# Nanobody design against a Marinimicrobia MoaD/ThiS family protein

The target was a MoaD/ThiS family protein from a Marinimicrobia bacterium.

Target sequence: MTSSANTRISVNIRLNAQMTDILGTNRLTVNVDESSTVSDVKEEIKKNHPSIEIHLDGTLPVISGTMVNPDQVVEKGQEIAFLSPAAGG

Starting nanobody, numbered sequentially along the chain: QVQLVETGGGLVQAGGSLRLSCAASGNIFSLYNMGWYRQAPGKQRELVAAISTGGTTNYADSVQGRFTISRDNAKNAVYLQMNSLTPEDTAVYFCNAFRIEGDDEDGVLMYWGQGTQVTVSS

All structures and binding changes here were computed from modelled interfaces, and none was measured.

## Round 1: p.Leu109Trp

The mutation p.Leu109Trp likely favored complex formation. Neither leucine nor tryptophan at this CDR3 position touched the target steadily, so the benefit may have been indirect. Nearby, binder Asp103 and Asp104 gained backbone hydrogen bonds to target Arg27 and Arg14, respectively, and binder Glu105 met target Asn16. Binder Ala50 lost contact with target Met67. Trp109 was carried forward.

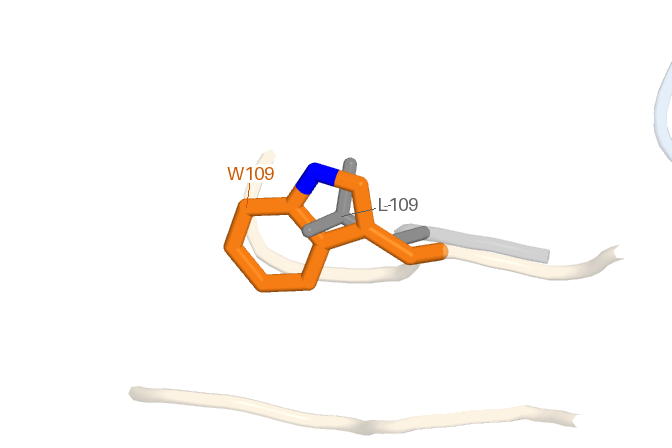
Binder p.Leu109Trp, with the old side chain gray and the new one orange; target residues, blue in close-ups, are too distant to appear here. Only one of the repeated predictions is pictured each time, with dashes for its possible hydrogen bonds; the discussion ignores those that don't recur across predictions.

## Round 2: p.Asn96Tyr

What p.Asn96Tyr did was sharply reduce predicted binding. Asn96, at the base of CDR3, had grazed target Met67, and with tyrosine the binder could not be placed reliably. The aromatic ring may have been too large to fit beside that methionine. Asn96 stayed.

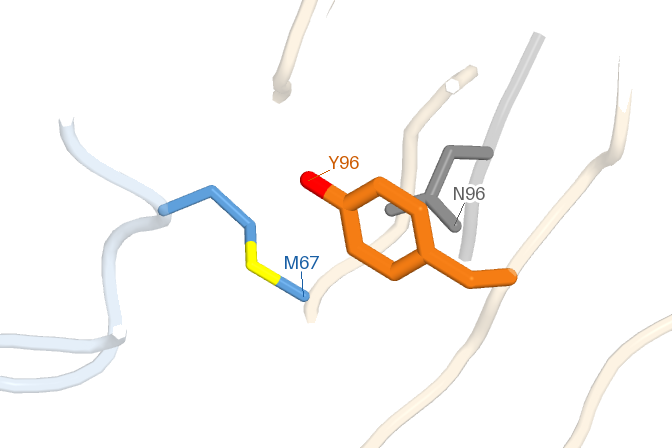
Binder p.Asn96Tyr beside target Met67.

## Round 3: p.Phe98Gly/p.Glu105His/p.Val108Arg

In the model, p.Phe98Gly/p.Glu105His/p.Val108Arg rendered the binder far more potent at binding the target. All three sites lay in CDR3, and the pose shifted. Phe98 had rested against target Val62, Gly65, Met67 and Leu83, whereas glycine only brushed Met67 and Leu83. Glu105 had contacted target Asn16, Ala17 and Thr20 while lying near the like-charged Asp21; histidine kept Ala17 without that repulsion.

Val108 had contacted target Leu83. Despite its like charge, Arg108 lay against target Arg14, as well as Asn16 and Ala81, hydrogen-bonded to the Leu15 backbone and paired backbones with Ser84. Binder Tyr37 gained contact with target Leu60, and binder Ala50 and Asn96 with target Met67. Removing the phenyl ring may have let the binder settle closer, but no mutation could be credited alone. All three were carried forward.

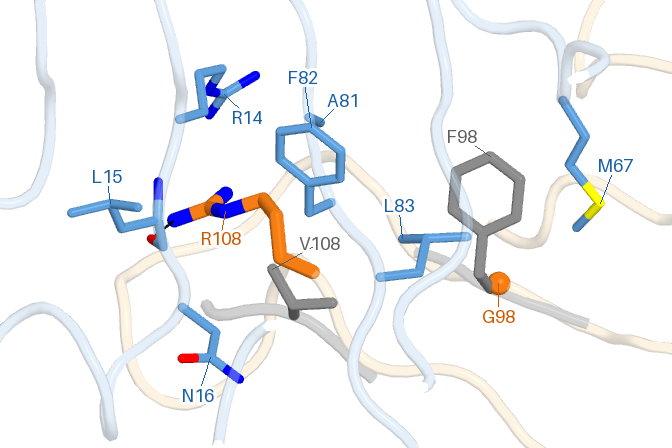
Binder p.Val108Arg and p.Phe98Gly near target Arg14, Asn16, Met67 and Leu83, with the old binder laid onto the new pose.

## Round 4: p.Arg108Val/p.Trp109Leu/p.Met110Leu

The p.Arg108Val/p.Trp109Leu/p.Met110Leu variant's predicted grip on the target was much looser than before. In the best design so far, binder Trp109 now lay against target Asn16, Ser84, Pro85 and Ala86. Binder Met110 covered target Leu60, Leu83, Ser84 and Pro85, pairing backbones with Ser84 and Ala86. Changing both along with Arg108 left no dependable pose, perhaps by disturbing this closely fitted stretch of CDR3. The variant was dropped.

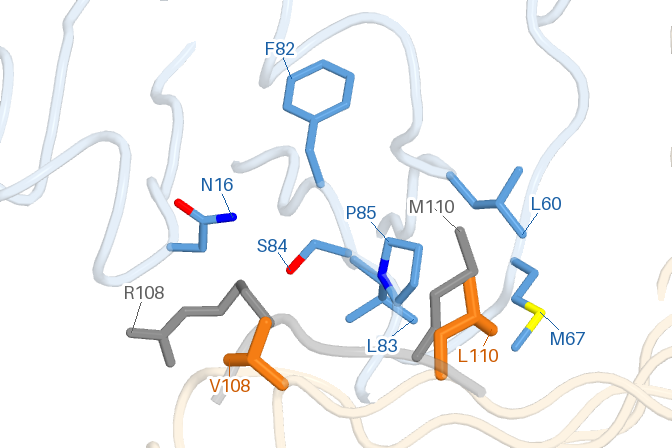
Binder p.Met110Leu and p.Arg108Val near target Asn16, Leu60, Leu83, Ser84 and Pro85.

## Round 5: p.Asn33Arg/p.Gly35Arg/p.Ile100Thr

The short version for p.Asn33Arg/p.Gly35Arg/p.Ile100Thr: likely much worse binding. In CDR1, Asn33 had grazed target Gly65 and Met67, and Gly35 had grazed Met67. In CDR3, Ile100 had covered target Val62, Ala81 and Leu83. The variant's placement was uncertain. Long charged side chains and a polar threonine plausibly suited this largely nonpolar surface poorly, and none was kept.

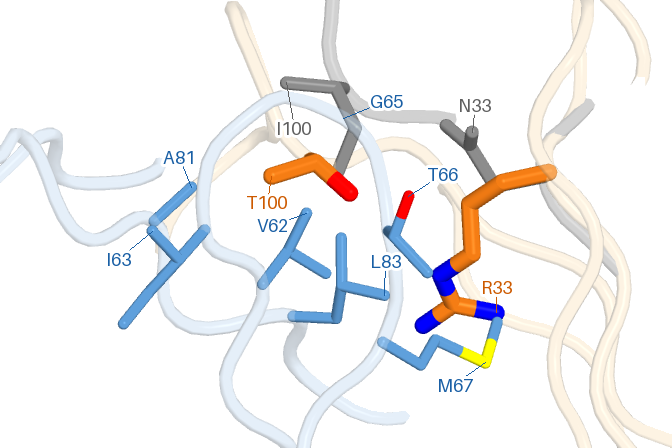
Binder p.Ile100Thr and p.Asn33Arg near target Val62, Gly65, Met67 and Leu83, overlaid on the earlier pose.

## Round 6: p.Glu101Ser/p.Arg108Val/p.Met110Asn

The combination p.Glu101Ser/p.Arg108Val/p.Met110Asn likely disfavored complex formation strongly. At CDR3 position 101, a salt bridge to target Arg14 became a backbone hydrogen bond. Val108 kept target Arg14 and Asn16 and touched Leu83, but lost Ala81 and the Leu15 hydrogen bond. Asn110 preserved the backbone pairing but lost contact with target Pro85, and put a polar amide against target Leu60 and Leu83. That mismatch was a plausible cost, though not isolated. The variant was set aside.

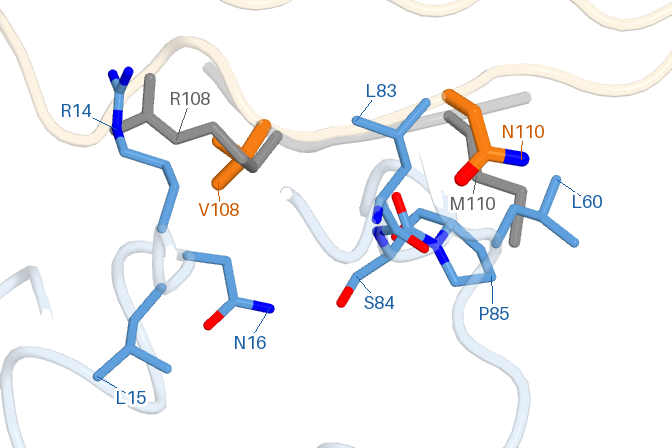
Binder p.Arg108Val and p.Met110Asn with target Arg14, Asn16, Leu60, Leu83 and Pro85.

## Round 7: p.Trp109Tyr/p.Met110Ile

What p.Trp109Tyr/p.Met110Ile did was greatly reduce predicted binding. Binder Tyr109 retained only target Ala86 from the surface tryptophan had covered. Binder Ile110 kept the backbone pairing but no longer reached target Pro85, and binder Glu101 lost its salt bridge to target Arg14. The smaller ring and shorter, branched chain may have covered the target loop less well. Neither was kept.

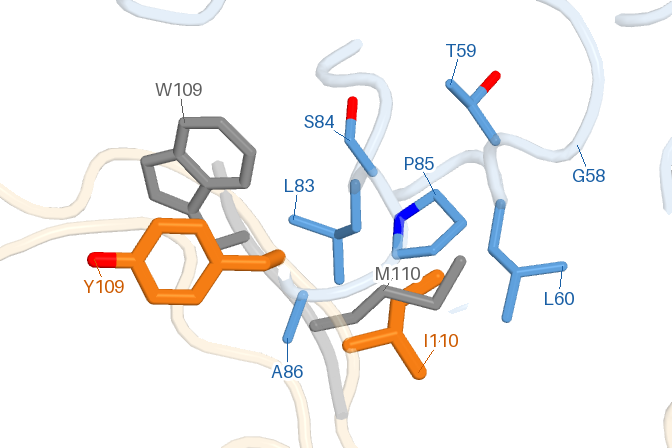
Binder p.Met110Ile and p.Trp109Tyr with target Leu60 and Leu83 through Ala86.

## Round 8: p.Arg99Trp

By prediction, p.Arg99Trp rendered the binder far less potent at binding the target. Arg99 in CDR3 had only brushed target Leu83, yet tryptophan left the complex without a reliable arrangement. So light a contact did not explain the loss; the loop's shape may have changed. Arg99 stayed.

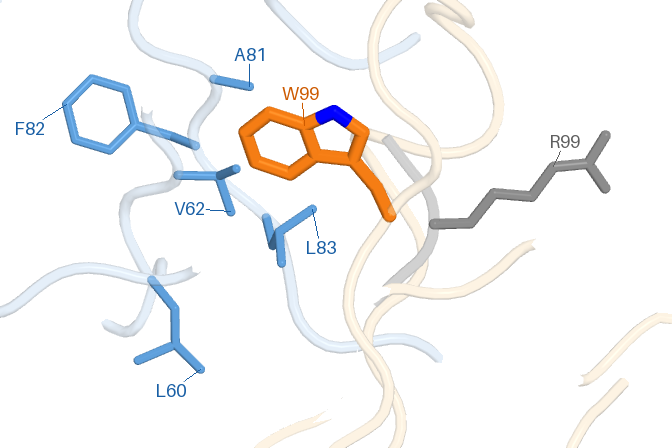
Binder p.Arg99Trp near target Leu60, Val62 and Leu83, overlaid on the earlier pose.

## Round 9: p.Gly35Asp/p.Gly98Thr/p.Gly102Pro

The p.Gly35Asp/p.Gly98Thr/p.Gly102Pro variant's modelled grip was far looser than before. Binder Gly35 had lightly touched target Met67, binder Gly98 target Met67 and Leu83, and binder Gly102 target Arg14. No trustworthy pose emerged. Aspartate could have buried a charge, threonine crowded the interface or proline constrained CDR3. All three glycines were retained.

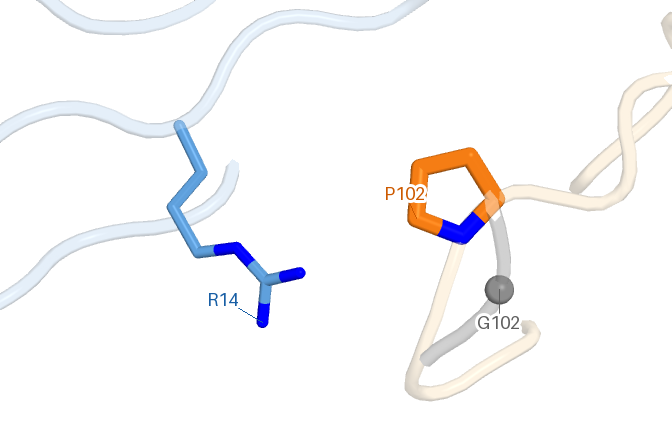
Binder p.Gly102Pro near target Arg14, overlaid on the earlier pose.

## Round 10: p.Ser52Arg/p.Asn58Gly

The short version for p.Ser52Arg/p.Asn58Gly: likely far worse binding. In CDR2, Ser52 had skimmed target Gly65 and Thr66, while Asn58 had contacted Thr66 and hydrogen-bonded to the Met67 backbone. Glycine removed the bonding side chain and arginine added bulk, either of which might explain why the model found no convincing pose. Both were discarded.

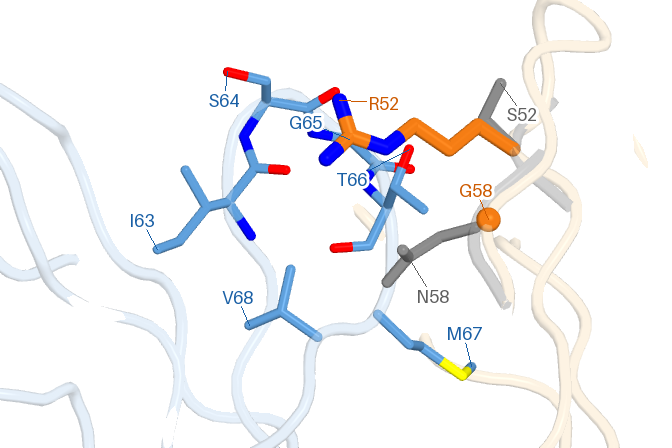
Binder p.Asn58Gly and p.Ser52Arg near target Gly65, Thr66 and Met67, overlaid on the earlier pose.

## Round 11: p.Asn33His

The mutation p.Asn33His likely disfavored complex formation by a wide margin. Where asparagine had made only glancing contact, binder His33 pressed on target Gly65 and hydrogen-bonded to its backbone. However, binder Asp104 lost its packing and backbone bond with target Ala17, and binder Arg108 lost target Ala81. The larger ring may have nudged the binder, making the new bond a poor trade. It was not adopted.

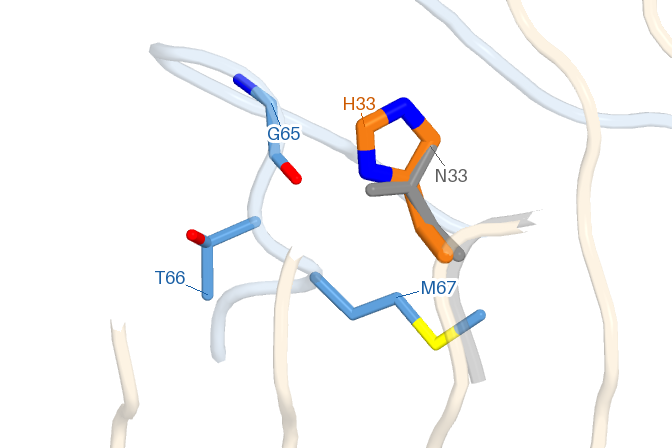
Binder p.Asn33His beside target Gly65, Thr66 and Met67.

## Round 12: p.Asn33Ser/p.Arg108Val

What p.Asn33Ser/p.Arg108Val did was boost predicted binding. Binder Ser33 hydrogen-bonded to the target Gly65 backbone, as histidine had, but with much less bulk. Binder Val108 lay against target Arg14, Asn16 and Leu83, giving up arginine's hydrogen bonds but removing a positive charge beside Arg14. Binder Glu101 exchanged its salt bridge with target Arg14 for a backbone hydrogen bond.

Either mutation could have driven the gain. The result also suggested that Val108 alone did not explain rounds 4 and 6. Both mutations were carried forward.

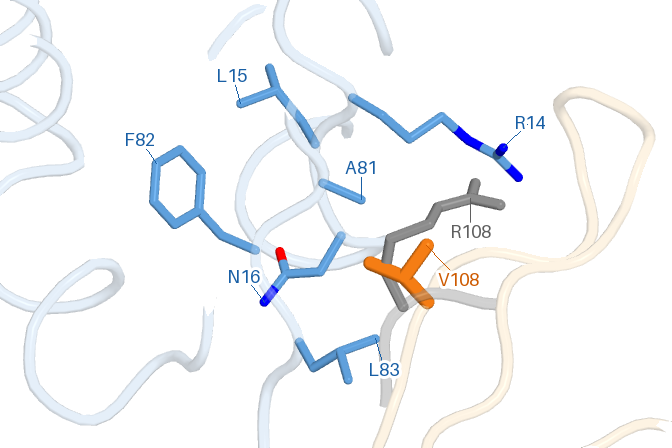
Binder p.Arg108Val with target Arg14, Asn16, Ala81 and Leu83.

## Round 13: p.Gly35Lys/p.Ala50Asp/p.Thr56Arg

In the model, p.Gly35Lys/p.Ala50Asp/p.Thr56Arg rendered the binder much less potent at binding the target. Gly35 in CDR1 had brushed target Met67, while in CDR2, Ala50 had rested on Met67 and Thr56 had grazed target Thr66. The variant could not be positioned with confidence. As in rounds 5 and 9, charge beside the nonpolar methionine was a plausible cause. None was kept.

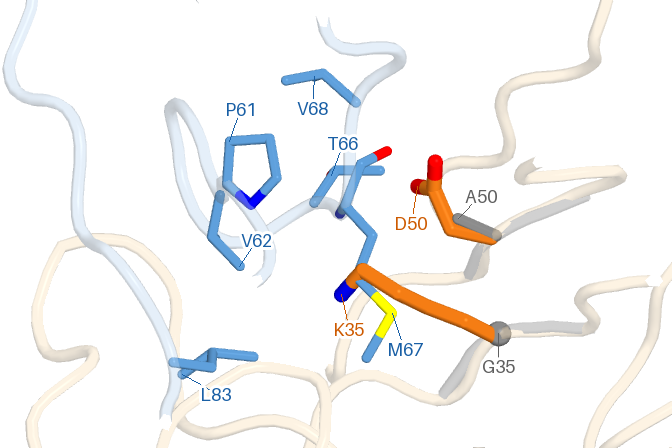
Binder p.Ala50Asp and p.Gly35Lys near target Thr66, Met67 and Val68, overlaid on the earlier pose.

## Round 14: p.Asn58Gly/p.Arg99Lys/p.Asp104Glu

The p.Asn58Gly/p.Arg99Lys/p.Asp104Glu variant's predicted grip was much looser than before, and its pose was unreliable. The CDR3 mutations conserved charge at Arg99, which had skimmed target Leu83, and Asp104, which had no stable contact. Suspicion therefore fell on losing binder Asn58's hydrogen bond to the target Met67 backbone, as in round 10, although that mutation was never tested alone. The variant was dropped.

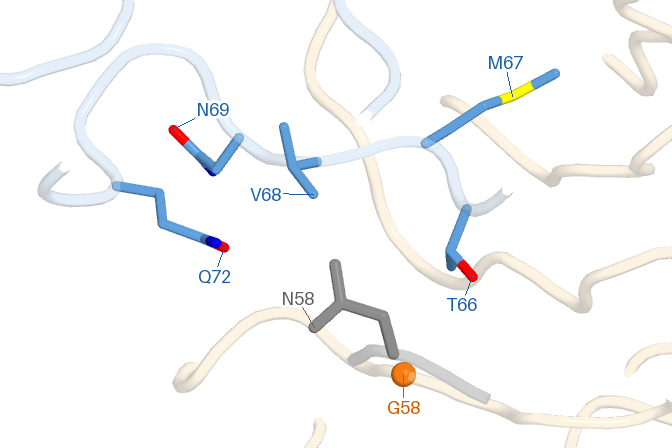
Binder p.Asn58Gly near target Thr66, Met67 and Val68, overlaid on the earlier pose.

## Round 15: p.Ile100Met/p.Tyr111Phe

The short version for p.Ile100Met/p.Tyr111Phe: likely worse binding. In CDR3, Met100 kept target Val62 but traded Leu83 for Ala81. Phe111, lacking tyrosine's hydroxyl, kept target Ala86 but lost Gly89. Binder Val108 gained a backbone bond with target Ser84, which apparently did not compensate. The best design so far stood.

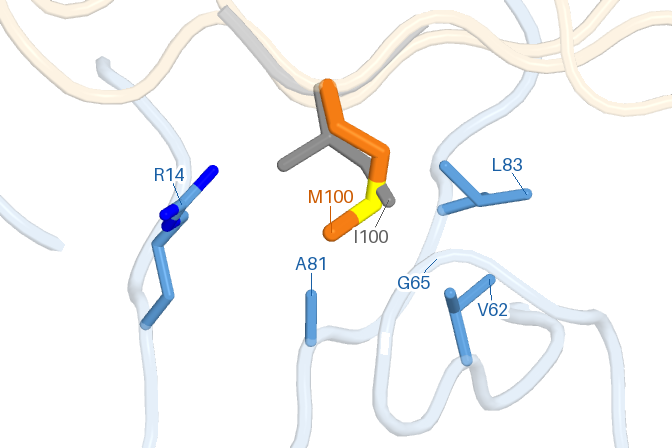
Binder p.Ile100Met with target Val62, Ala81 and Leu83.

## Round 16: p.Gly98Trp

The mutation p.Gly98Trp likely disfavored complex formation strongly. Binder Gly98 had lain just within reach of target Met67 and Leu83, and tryptophan yielded no credible pose. Phenylalanine had fitted here originally, but the pose adopted in round 3 probably left no room for a large ring. Gly98 stayed.

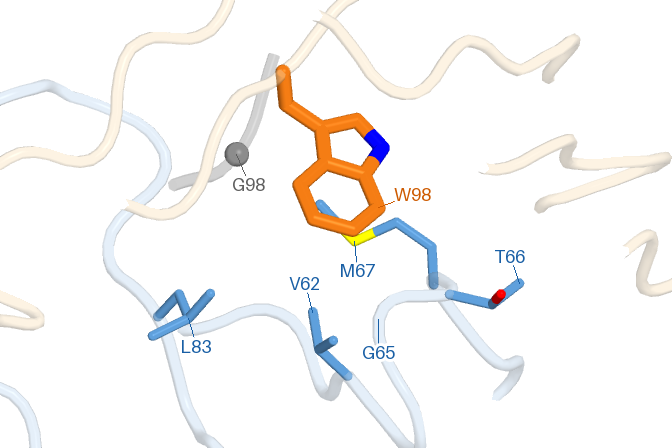
Binder p.Gly98Trp near target Val62, Met67 and Leu83.

## The final design and what the target wants

The best design came from round 12 and carried p.Asn33Ser/p.Phe98Gly/p.Glu105His/p.Leu109Trp, with position 108 back at valine. Its interface was modelled confidently, and its predicted binding was far better than at the start.

Final sequence: QVQLVETGGGLVQAGGSLRLSCAASGNIFSLYSMGWYRQAPGKQRELVAAISTGGTTNYADSVQGRFTISRDNAKNAVYLQMNSLTPEDTAVYFCNAGRIEGDDHDGVWMYWGQGTQVTVSS

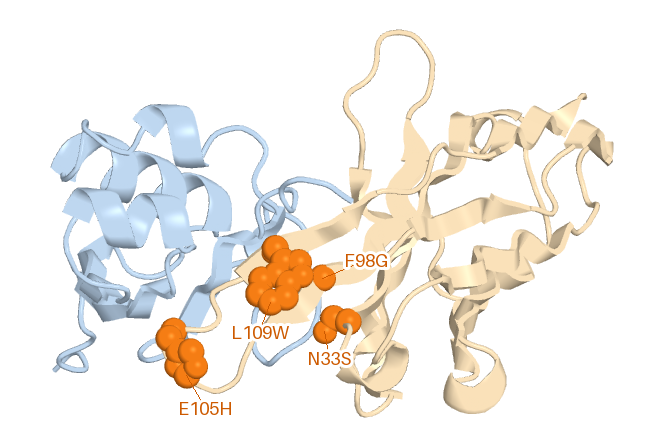
The final complex, with the target pale blue, the binder pale orange and side chains that differ from the start as orange spheres.

The predictions favored close, mostly nonpolar coverage of target Leu60, Val62, Met67 and Leu83. Binder Tyr37, Leu47, Ala50 and Asn96 surrounded target Met67, with glycines nearby at binder positions 35 and 98. Hydrophobic Ile100, Val108 and Met110 of the binder covered target Leu83, and binder Tyr37, Met110 and Trp112 met target Leu60. Along the target's C-terminal loop, the favored arrangement was binder Met110 reaching Pro85 and pairing backbones with Ser84 and Ala86, flanked by the binder's aromatic Trp109 and Tyr111.

Compact polar side chains suited the target's exposed backbone, with binder Ser33 bonding to target Gly65 and binder Asn58 to target Met67. A salt bridge to target Arg14 appeared dispensable.

The clearest things to avoid, each tested alone, were histidine at binder position 33, tyrosine at 96 and tryptophan at 98 or 99. On the weaker evidence of combined mutations, the predictions also favored keeping charges away from target Met67 and leaving binder Asn58, Ile100 and Met110 in place.